Designing a minibinder against a Solirubrobacterales SCP2 domain-containing protein

Target sequence: MAAEPQVRLGALAPESLAPAVLALVRAGAAREPVLARDLSATVVLRFLEGFPAVRLEFTGASVTVGDHEVLGAPRSVDLTVTGRLPDVLLLVSVPQAAGLPLPSGPRGRAAVARLADGRIELDGPLRLGRRLLTLLAIPA

Starting binder, the first baseline: MSEEEIKEKLKKEIRELYEEFKELYKLVKSSIVLGKIAKILIRRINKPDVTIETLEAGIDDFRFLIEELKIKRAKQ

Modelled complex:
Amino acid sequence: MAAEPQVRLGALAPESLAPAVLALVRAGAAREPVLARDLSATVVLRFLEGFPAVRLEFTGASVTVGDHEVLGAPRSVDLTVTGRLPDVLLLVSVPQAAGLPLPSGPRGRAAVARLADGRIELDGPLRLGRRLLTLLAIPA
Amino acid sequence: MSEEEIKEKLKKEIRELYEEFKELYKLVKSSIVLGKIAKILIRRINKPDVTIETLEAGIDDFRFLIEELKIKRAKQ
Repeated sequence: MAAEPQVRLGALAPESLAPAVLALVRAGAAREPVLARDLSATVVLRFLEGFPAVRLEFTGASVTVGDHEVLGAPRSVDLTVTGRLPDVLLLVSVPQAAGLPLPSGPRGRAAVARLADGRIELDGPLRLGRRLLTLLAIPA
Repeated sequence: MSEEEIKEKLKKEIRELYEEFKELYKLVKSSIVLGKIAKILIRRINKPDVTIETLEAGIDDFRFLIEELKIKRAKQ
């Protein structure tokens, strides 16, 4: 029996998006508990609109979601996702295959274009990025 | 138009978008993430040091959230 990792809210700065990201992580971990346990990574989400960066720490048994600059120095950062809030939300809102946006319909094509032109940057292993996007996907 | 007049015009527009968001939000179930984001965005405009750039980004952000709700509503 696969146990769902414990998803926790960490330390927050003012105007933090971490509670919204936490809701996504909780829904994703409930849907894909094995994926959530197997990520075993530190991820940073940087929003270009002056929000505090959000850190996700996947340790196997738990996931901590909080503000990157408040949580103290991480041992490492395996993946950084950078973009404007609506671009990042579009990426997790459109239909996906294997953690990549499908170019179906205008919104899917827009998501693909934003990855291609660098409006959304993924700095780290592509496989980790695809697994993260599978986890964070907003259900239809 | 002065900087402060521009800011007040943008804040008024954002408050109007927030009211539209709230009306749509009542009609669409299971949108808790969008609700959390909207509350954060509306609180940002009240900061005394808010910039025109932040306010312009806020308009774009709210228009995106409203479109997401319209899409969800159309599917129910």

Every structure and binding effect described here is a computed prediction, not a measurement.

1. What would you expect with phenylalanine in place of the binder's Leu65? Prediction: much weaker binding. Leu65, on helix 3, only grazes the target's Leu89, and with phenylalanine the binder finds no convincing placement. The ring may be too bulky here. The baseline stands.

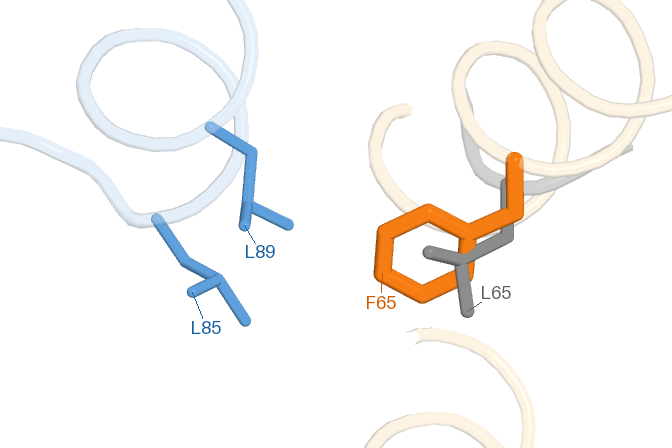
Phenylalanine in place of Leu65 near target Leu85 and Leu89, with the old side chain gray, the new one orange and target residues blue. Here and below, any dashes link polar atoms that lie close in one sampled model; the description keeps to bonds found in a majority of the models.

2. Does tyrosine in place of both Lys47 and Glu68 reduce binding? Prediction: yes, sharply. Lys47, in a binder loop, forms a salt bridge with the target's Glu15, and Glu68, on helix 3, forms one with the target's Arg107. Uncharged tyrosine can make neither, which may explain why no reliable complex emerges. Neither change is kept.

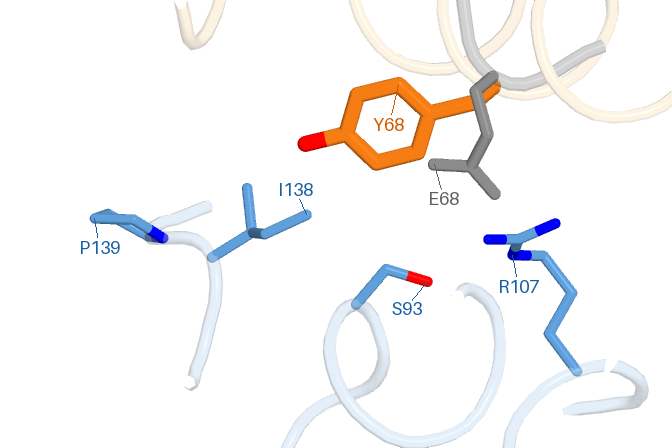
Tyrosine in place of Glu68, with target Ser93, Arg107, Ile138 and Pro139.

3. Is binding lost with lysine in place of Thr54 and arginine in place of Lys72? Prediction: no, it is gained. On helix 3, Thr54 has no lasting contact, whereas lysine reaches the target's negative Glu15. Lys72 skims the target's Ile138 and Pro139, while arginine hydrogen-bonds to the Pro139 backbone. The binder's Arg44 also adds a hydrogen bond to the target's Gly50 backbone. Either change could be responsible, and both enter the baseline.

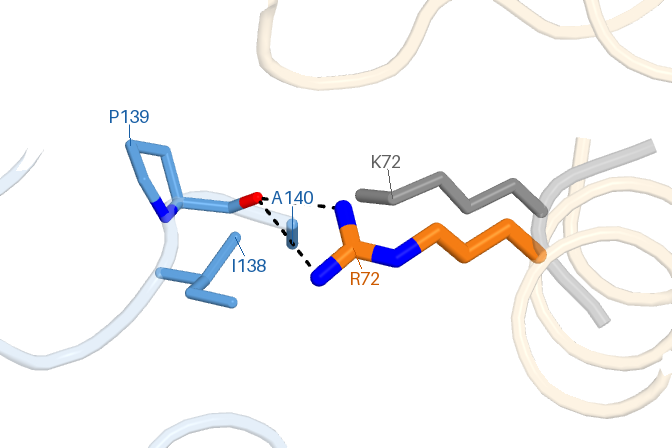
Arginine in place of Lys72, with target Ile138, Pro139 and Ala140.

4. What happens to binding with proline in place of Lys29 and lysine in place of Arg43? Prediction: decline. Neither binder position, in a loop and helix 2 respectively, holds a steady contact before or after. Arg44 loses its bond to the target's Gly50, but the contacts do not reveal why. Both changes are dropped.

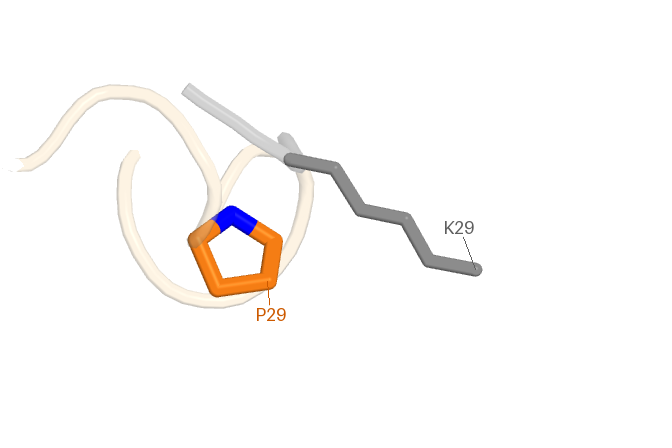
Proline in place of Lys29, with the old binder overlaid on the new pose and no target residue close enough to draw.

5. Is leucine in place of Ile40, with arginine in place of Asp61, an upgrade or a downgrade? Prediction: a large downgrade. Leu40, on helix 2, adds the target's Glu15 and Phe51 to the existing Leu17 contact. Arg61, on helix 3, turns repulsion from the target's Glu49 into a salt bridge and trades Leu85 for Phe51 and Pro86. However, the binder's Arg44, Lys54 and Ala57 lose their links to Gly50, Glu15 and Glu49, respectively. The new side chains may crowd out their neighbors. The baseline stays.

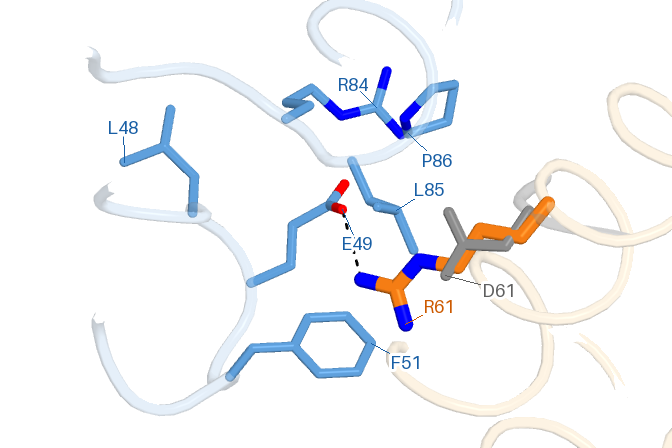
Arginine in place of Asp61, with target Glu49, Phe51, Leu85 and Pro86.

6. What would you expect from threonine in place of Asp61 alone? Prediction: stronger binding. Aspartate rests against the target's Leu85 but puts a negative charge beside its Glu49. Threonine keeps that packing and probably helps by removing the repulsion without arginine's bulk. Although the binder's Leu41 loses touch with the target's Phe51, this variant becomes the baseline.

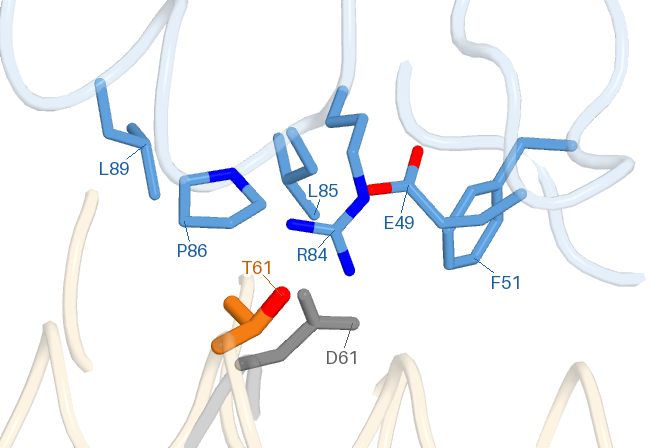
Threonine in place of Asp61, with target Glu49, Leu85 and Pro86.

7. Does valine in place of Phe64, with leucine in place of Arg72, reduce binding? Prediction: no, binding holds. Phe64, on helix 3, covers the target's Pro86, Leu89 and Leu90; valine reaches only the leucines. Arg72 merely brushes the target's Ile138 and Pro139 in this baseline model, while leucine meets Ala140. Helix 3 gains other contacts with Pro86 and Leu89, perhaps offsetting those lost by the binder's Ile37 and Arg44. Neither change is adopted.

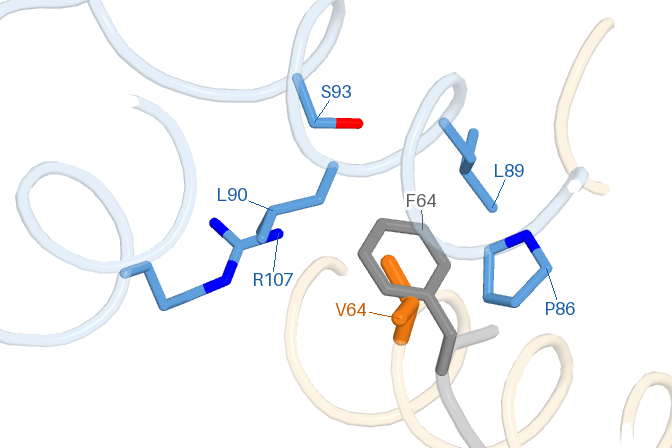
Valine in place of Phe64, with target Pro86, Leu89 and Leu90.

8. Is binding lost with tyrosine in place of Ile32 and serine in place of Lys54? Prediction: yes, it declines. Position 32, on helix 2, lies against the target's Ala23 either way, but the binder's Lys36 loses that contact, and Arg44 loses Gly50. Lys54 here just skims the target's Glu49 and Gly50, and serine makes no steady contact. Removing positive charge near an acidic patch may hurt, as may the larger ring. The baseline is retained.

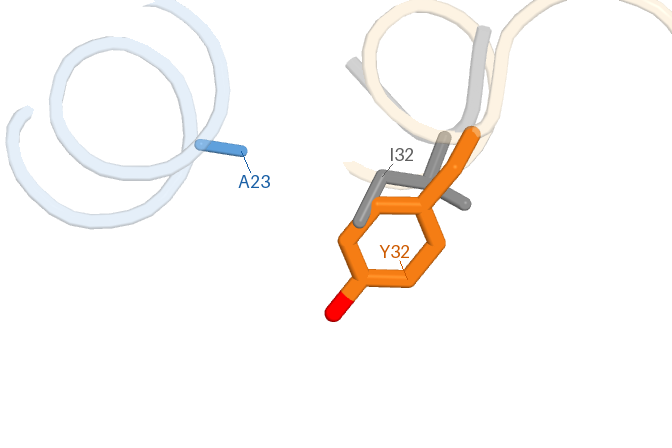
Tyrosine in place of Ile32, with target Ala23.

9. What verdict describes binding with lysine in place of Ile37 and valine in place of Ile40? Prediction: collapse. These helix 2 isoleucines cover the target's Ala20, Leu89 and Leu17. The variant docks differently, with Lys37 meeting the target's Glu49 and Phe51 and Val40 holding nothing. A charge probably suits the original nonpolar patch poorly, though the shorter valine may contribute. Both changes are discarded.

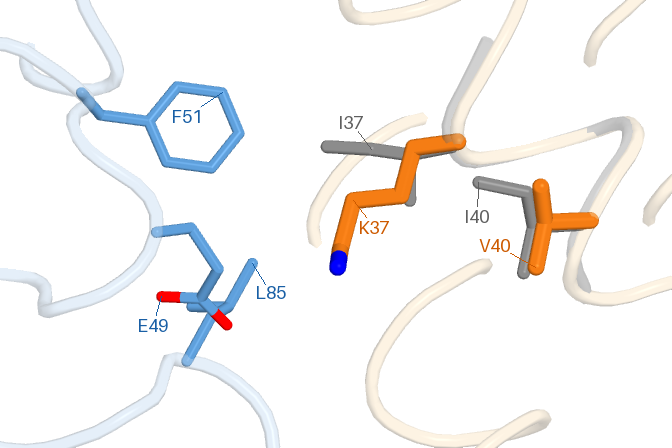
Lysine and valine in place of Ile37 and Ile40, with the old binder overlaid on the new pose, near target Glu49, Phe51 and Leu85.

10. Is glutamine in place of Arg44, with serine in place of Asp60, an upgrade or a downgrade? Prediction: a downgrade. Arg44, on helix 2, pairs with the target's Glu15, leans on Phe51 and hydrogen-bonds to the Glu49 and Gly50 backbone. Glutamine merely rests against Glu15. On helix 3, Ser60 gives up aspartate's salt bridge to the target's Arg84 and hardly reaches Pro86. Either lost charge pair could matter. The baseline remains.

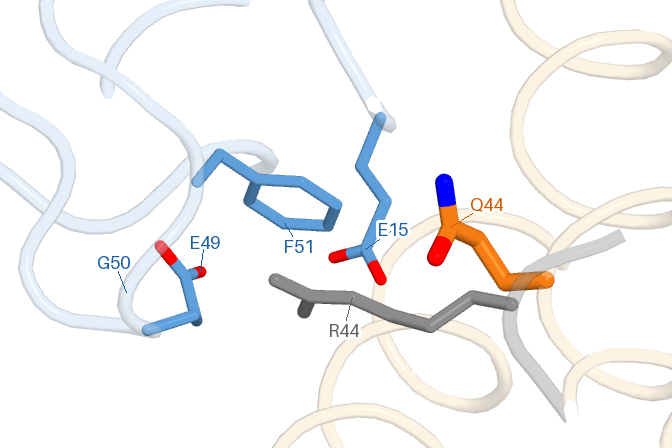
Glutamine in place of Arg44, with target Glu15, Glu49, Gly50 and Phe51.

11. What would you expect with glycine in place of Ala57? Prediction: roughly unchanged binding. Alanine, on helix 3, sits against the target's Glu49, while glycine only grazes Glu49 and Arg84. The binder's Phe64 also slips off the target's Pro86. The methyl group apparently contributes little, but with nothing gained, alanine stays.

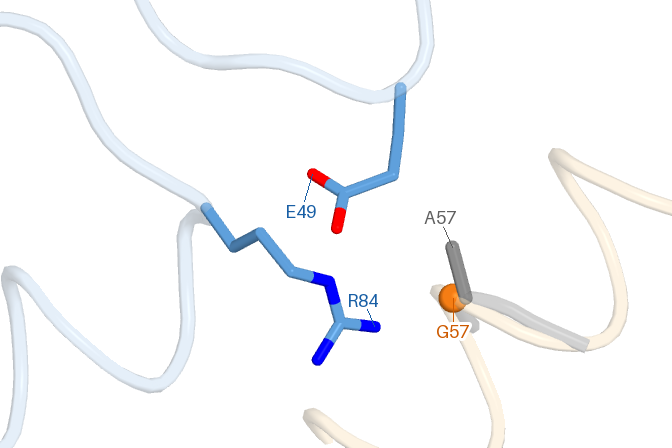
Glycine in place of Ala57, with target Glu49 and Arg84.

12. Does asparagine in place of Ser31, with leucine in place of Ile71, reduce binding? Prediction: no, it stays about level. Loop position 31 remains at the fringe of the target's Ile138, now also skimming Pro139. On helix 3, leucine lies along the target's Arg107 just as isoleucine does. Similar chemistry gives similar contacts, and the baseline is unchanged.

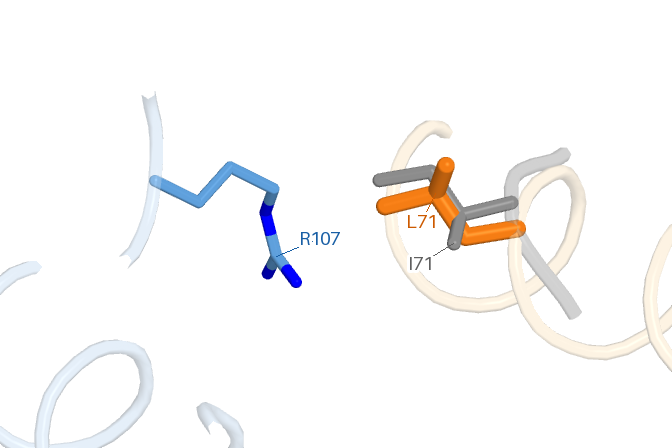
Leucine in place of Ile71, with target Arg107.

13. Is binding lost with lysine in place of Arg44 and phenylalanine in place of Leu65? Prediction: yes, it falls steeply. Lysine retains only the target's Phe51, losing the salt bridge and backbone bonds made by arginine's branched tip. Phe65 now presses on the target's Leu89, while the binder's Thr61 leaves Leu85 and Phe64 shifts from Pro86 toward Ser93 and Arg107. Phe65 already fares badly alone, so lysine's share is uncertain. Neither is kept.

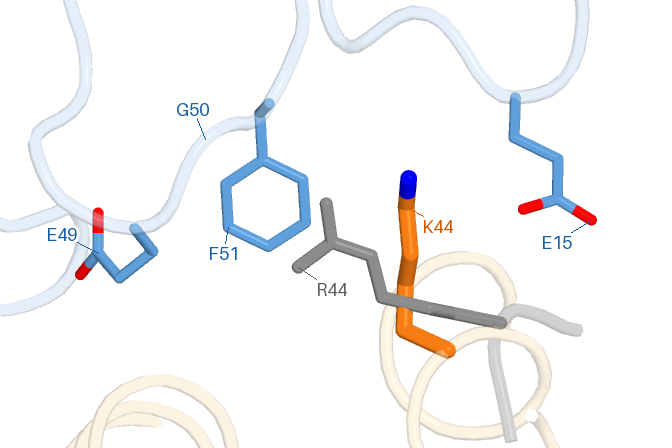
Lysine in place of Arg44, with target Glu15, Glu49, Gly50 and Phe51.

14. How does binding respond to isoleucine in place of Val33 and valine in place of Phe64? Prediction: decline. Ile33, on helix 2, still touches the target's Ala23 and Leu24, and Val64 keeps Pro86, Leu89 and Leu90. As in variant 7, helix 3 gains contacts while the binder's Ile37 loses Ala20 and Leu89 and Arg44 loses Gly50. Since that variant holds level, Ile33 may cost something here, or Leu72 may compensate there. The baseline stands.

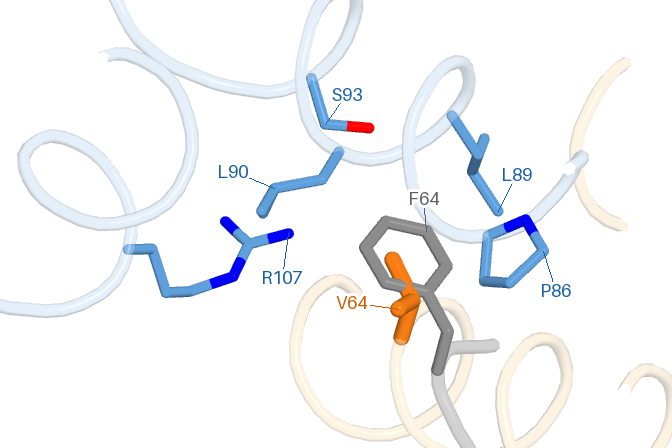
Valine in place of Phe64, with target Pro86, Leu89 and Leu90.

15. Is tyrosine in place of Leu34, with valine in place of Ile37, an upgrade or a downgrade? Prediction: an upgrade. Leu34, on helix 2, has no stable partner, whereas tyrosine lays its ring on the target's Ile138 and hydrogen-bonds to Ser93. Val37 gives up the target's Ala20 but keeps Leu89, and the binder's Ser31 and Val33 also settle onto Ile138. This wider coverage plausibly explains the gain, though neither change is tested alone. Both join the baseline.

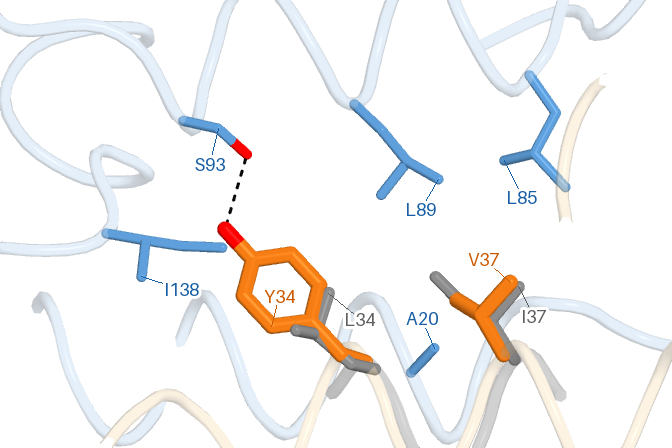
Tyrosine in place of Leu34 and valine in place of Ile37, with target Ala20, Leu89, Ser93 and Ile138.

16. What would you expect with tyrosine in place of Phe64? Prediction: about the same binding. The ring still covers the target's Pro86, Leu89 and Leu90, and the hydroxyl adds hydrogen bonds to Ser93 and the Leu89 backbone. The cost of stripping water from that hydroxyl, or the binder's Lys75 now nearing the target's positive Arg107, may cancel the benefit. Phenylalanine stays.

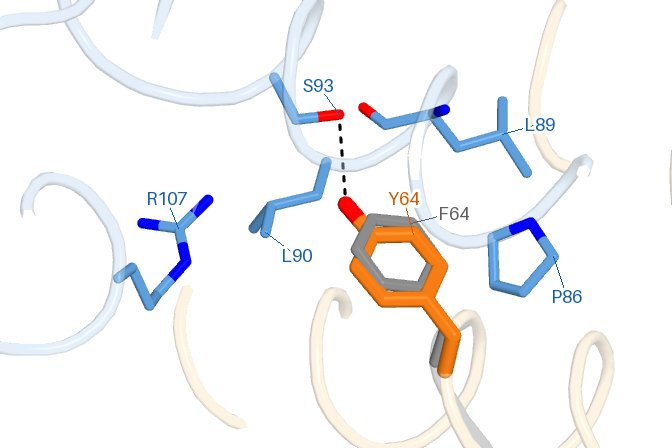
Tyrosine in place of Phe64, with target Pro86, Leu89, Leu90 and Ser93.

The best design is variant 15, which carries Tyr34, Val37, Lys54, Thr61 and Arg72. It is predicted to bind far better than the starting binder, with a confidently modelled interface.

Final sequence: MSEEEIKEKLKKEIRELYEEFKELYKLVKSSIVYGKVAKILIRRINKPDVTIEKLEAGIDTFRFLIEELKIRRAKQ

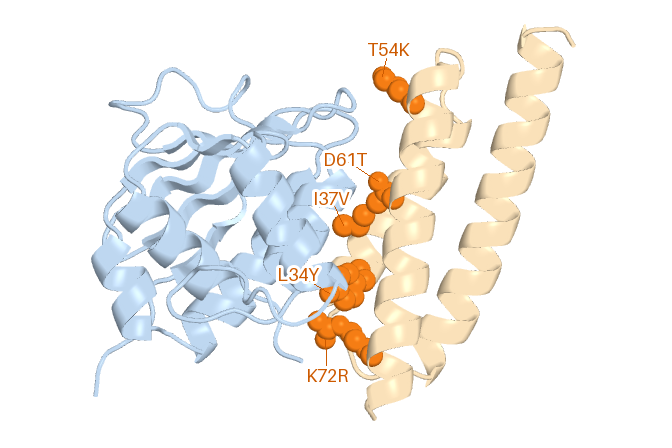
The final complex, with the target pale blue, the binder pale orange and side chains that differ from the start as orange spheres.

What does this target want from a binder? The predictions favor a nonpolar center, with the binder's Val33, Val37, Ile40 and Phe64 covering the target's Ala23, Leu24, Leu17, Pro86, Leu89 and Leu90. Beside it, they favor tyrosine at binder position 34 to reach Ser93 and Ile138, and small, neutral threonine at 61 near Glu49.

Around that center, they favor complementary charges: the binder's Arg44 and Lys54 facing Glu15, Asp60 facing Arg84, and Glu68 facing Arg107. Arg44 and Arg72 also reach the target's backbone, although the bonds of Lys54 and Arg72 vary between models.

The predictions argue against phenylalanine at binder position 65 and a negative charge at 61. Less certainly, because these changes come in pairs, they disfavor lysine at 37, arginine at 61, replacing Arg44 and stripping away the surrounding salt bridges.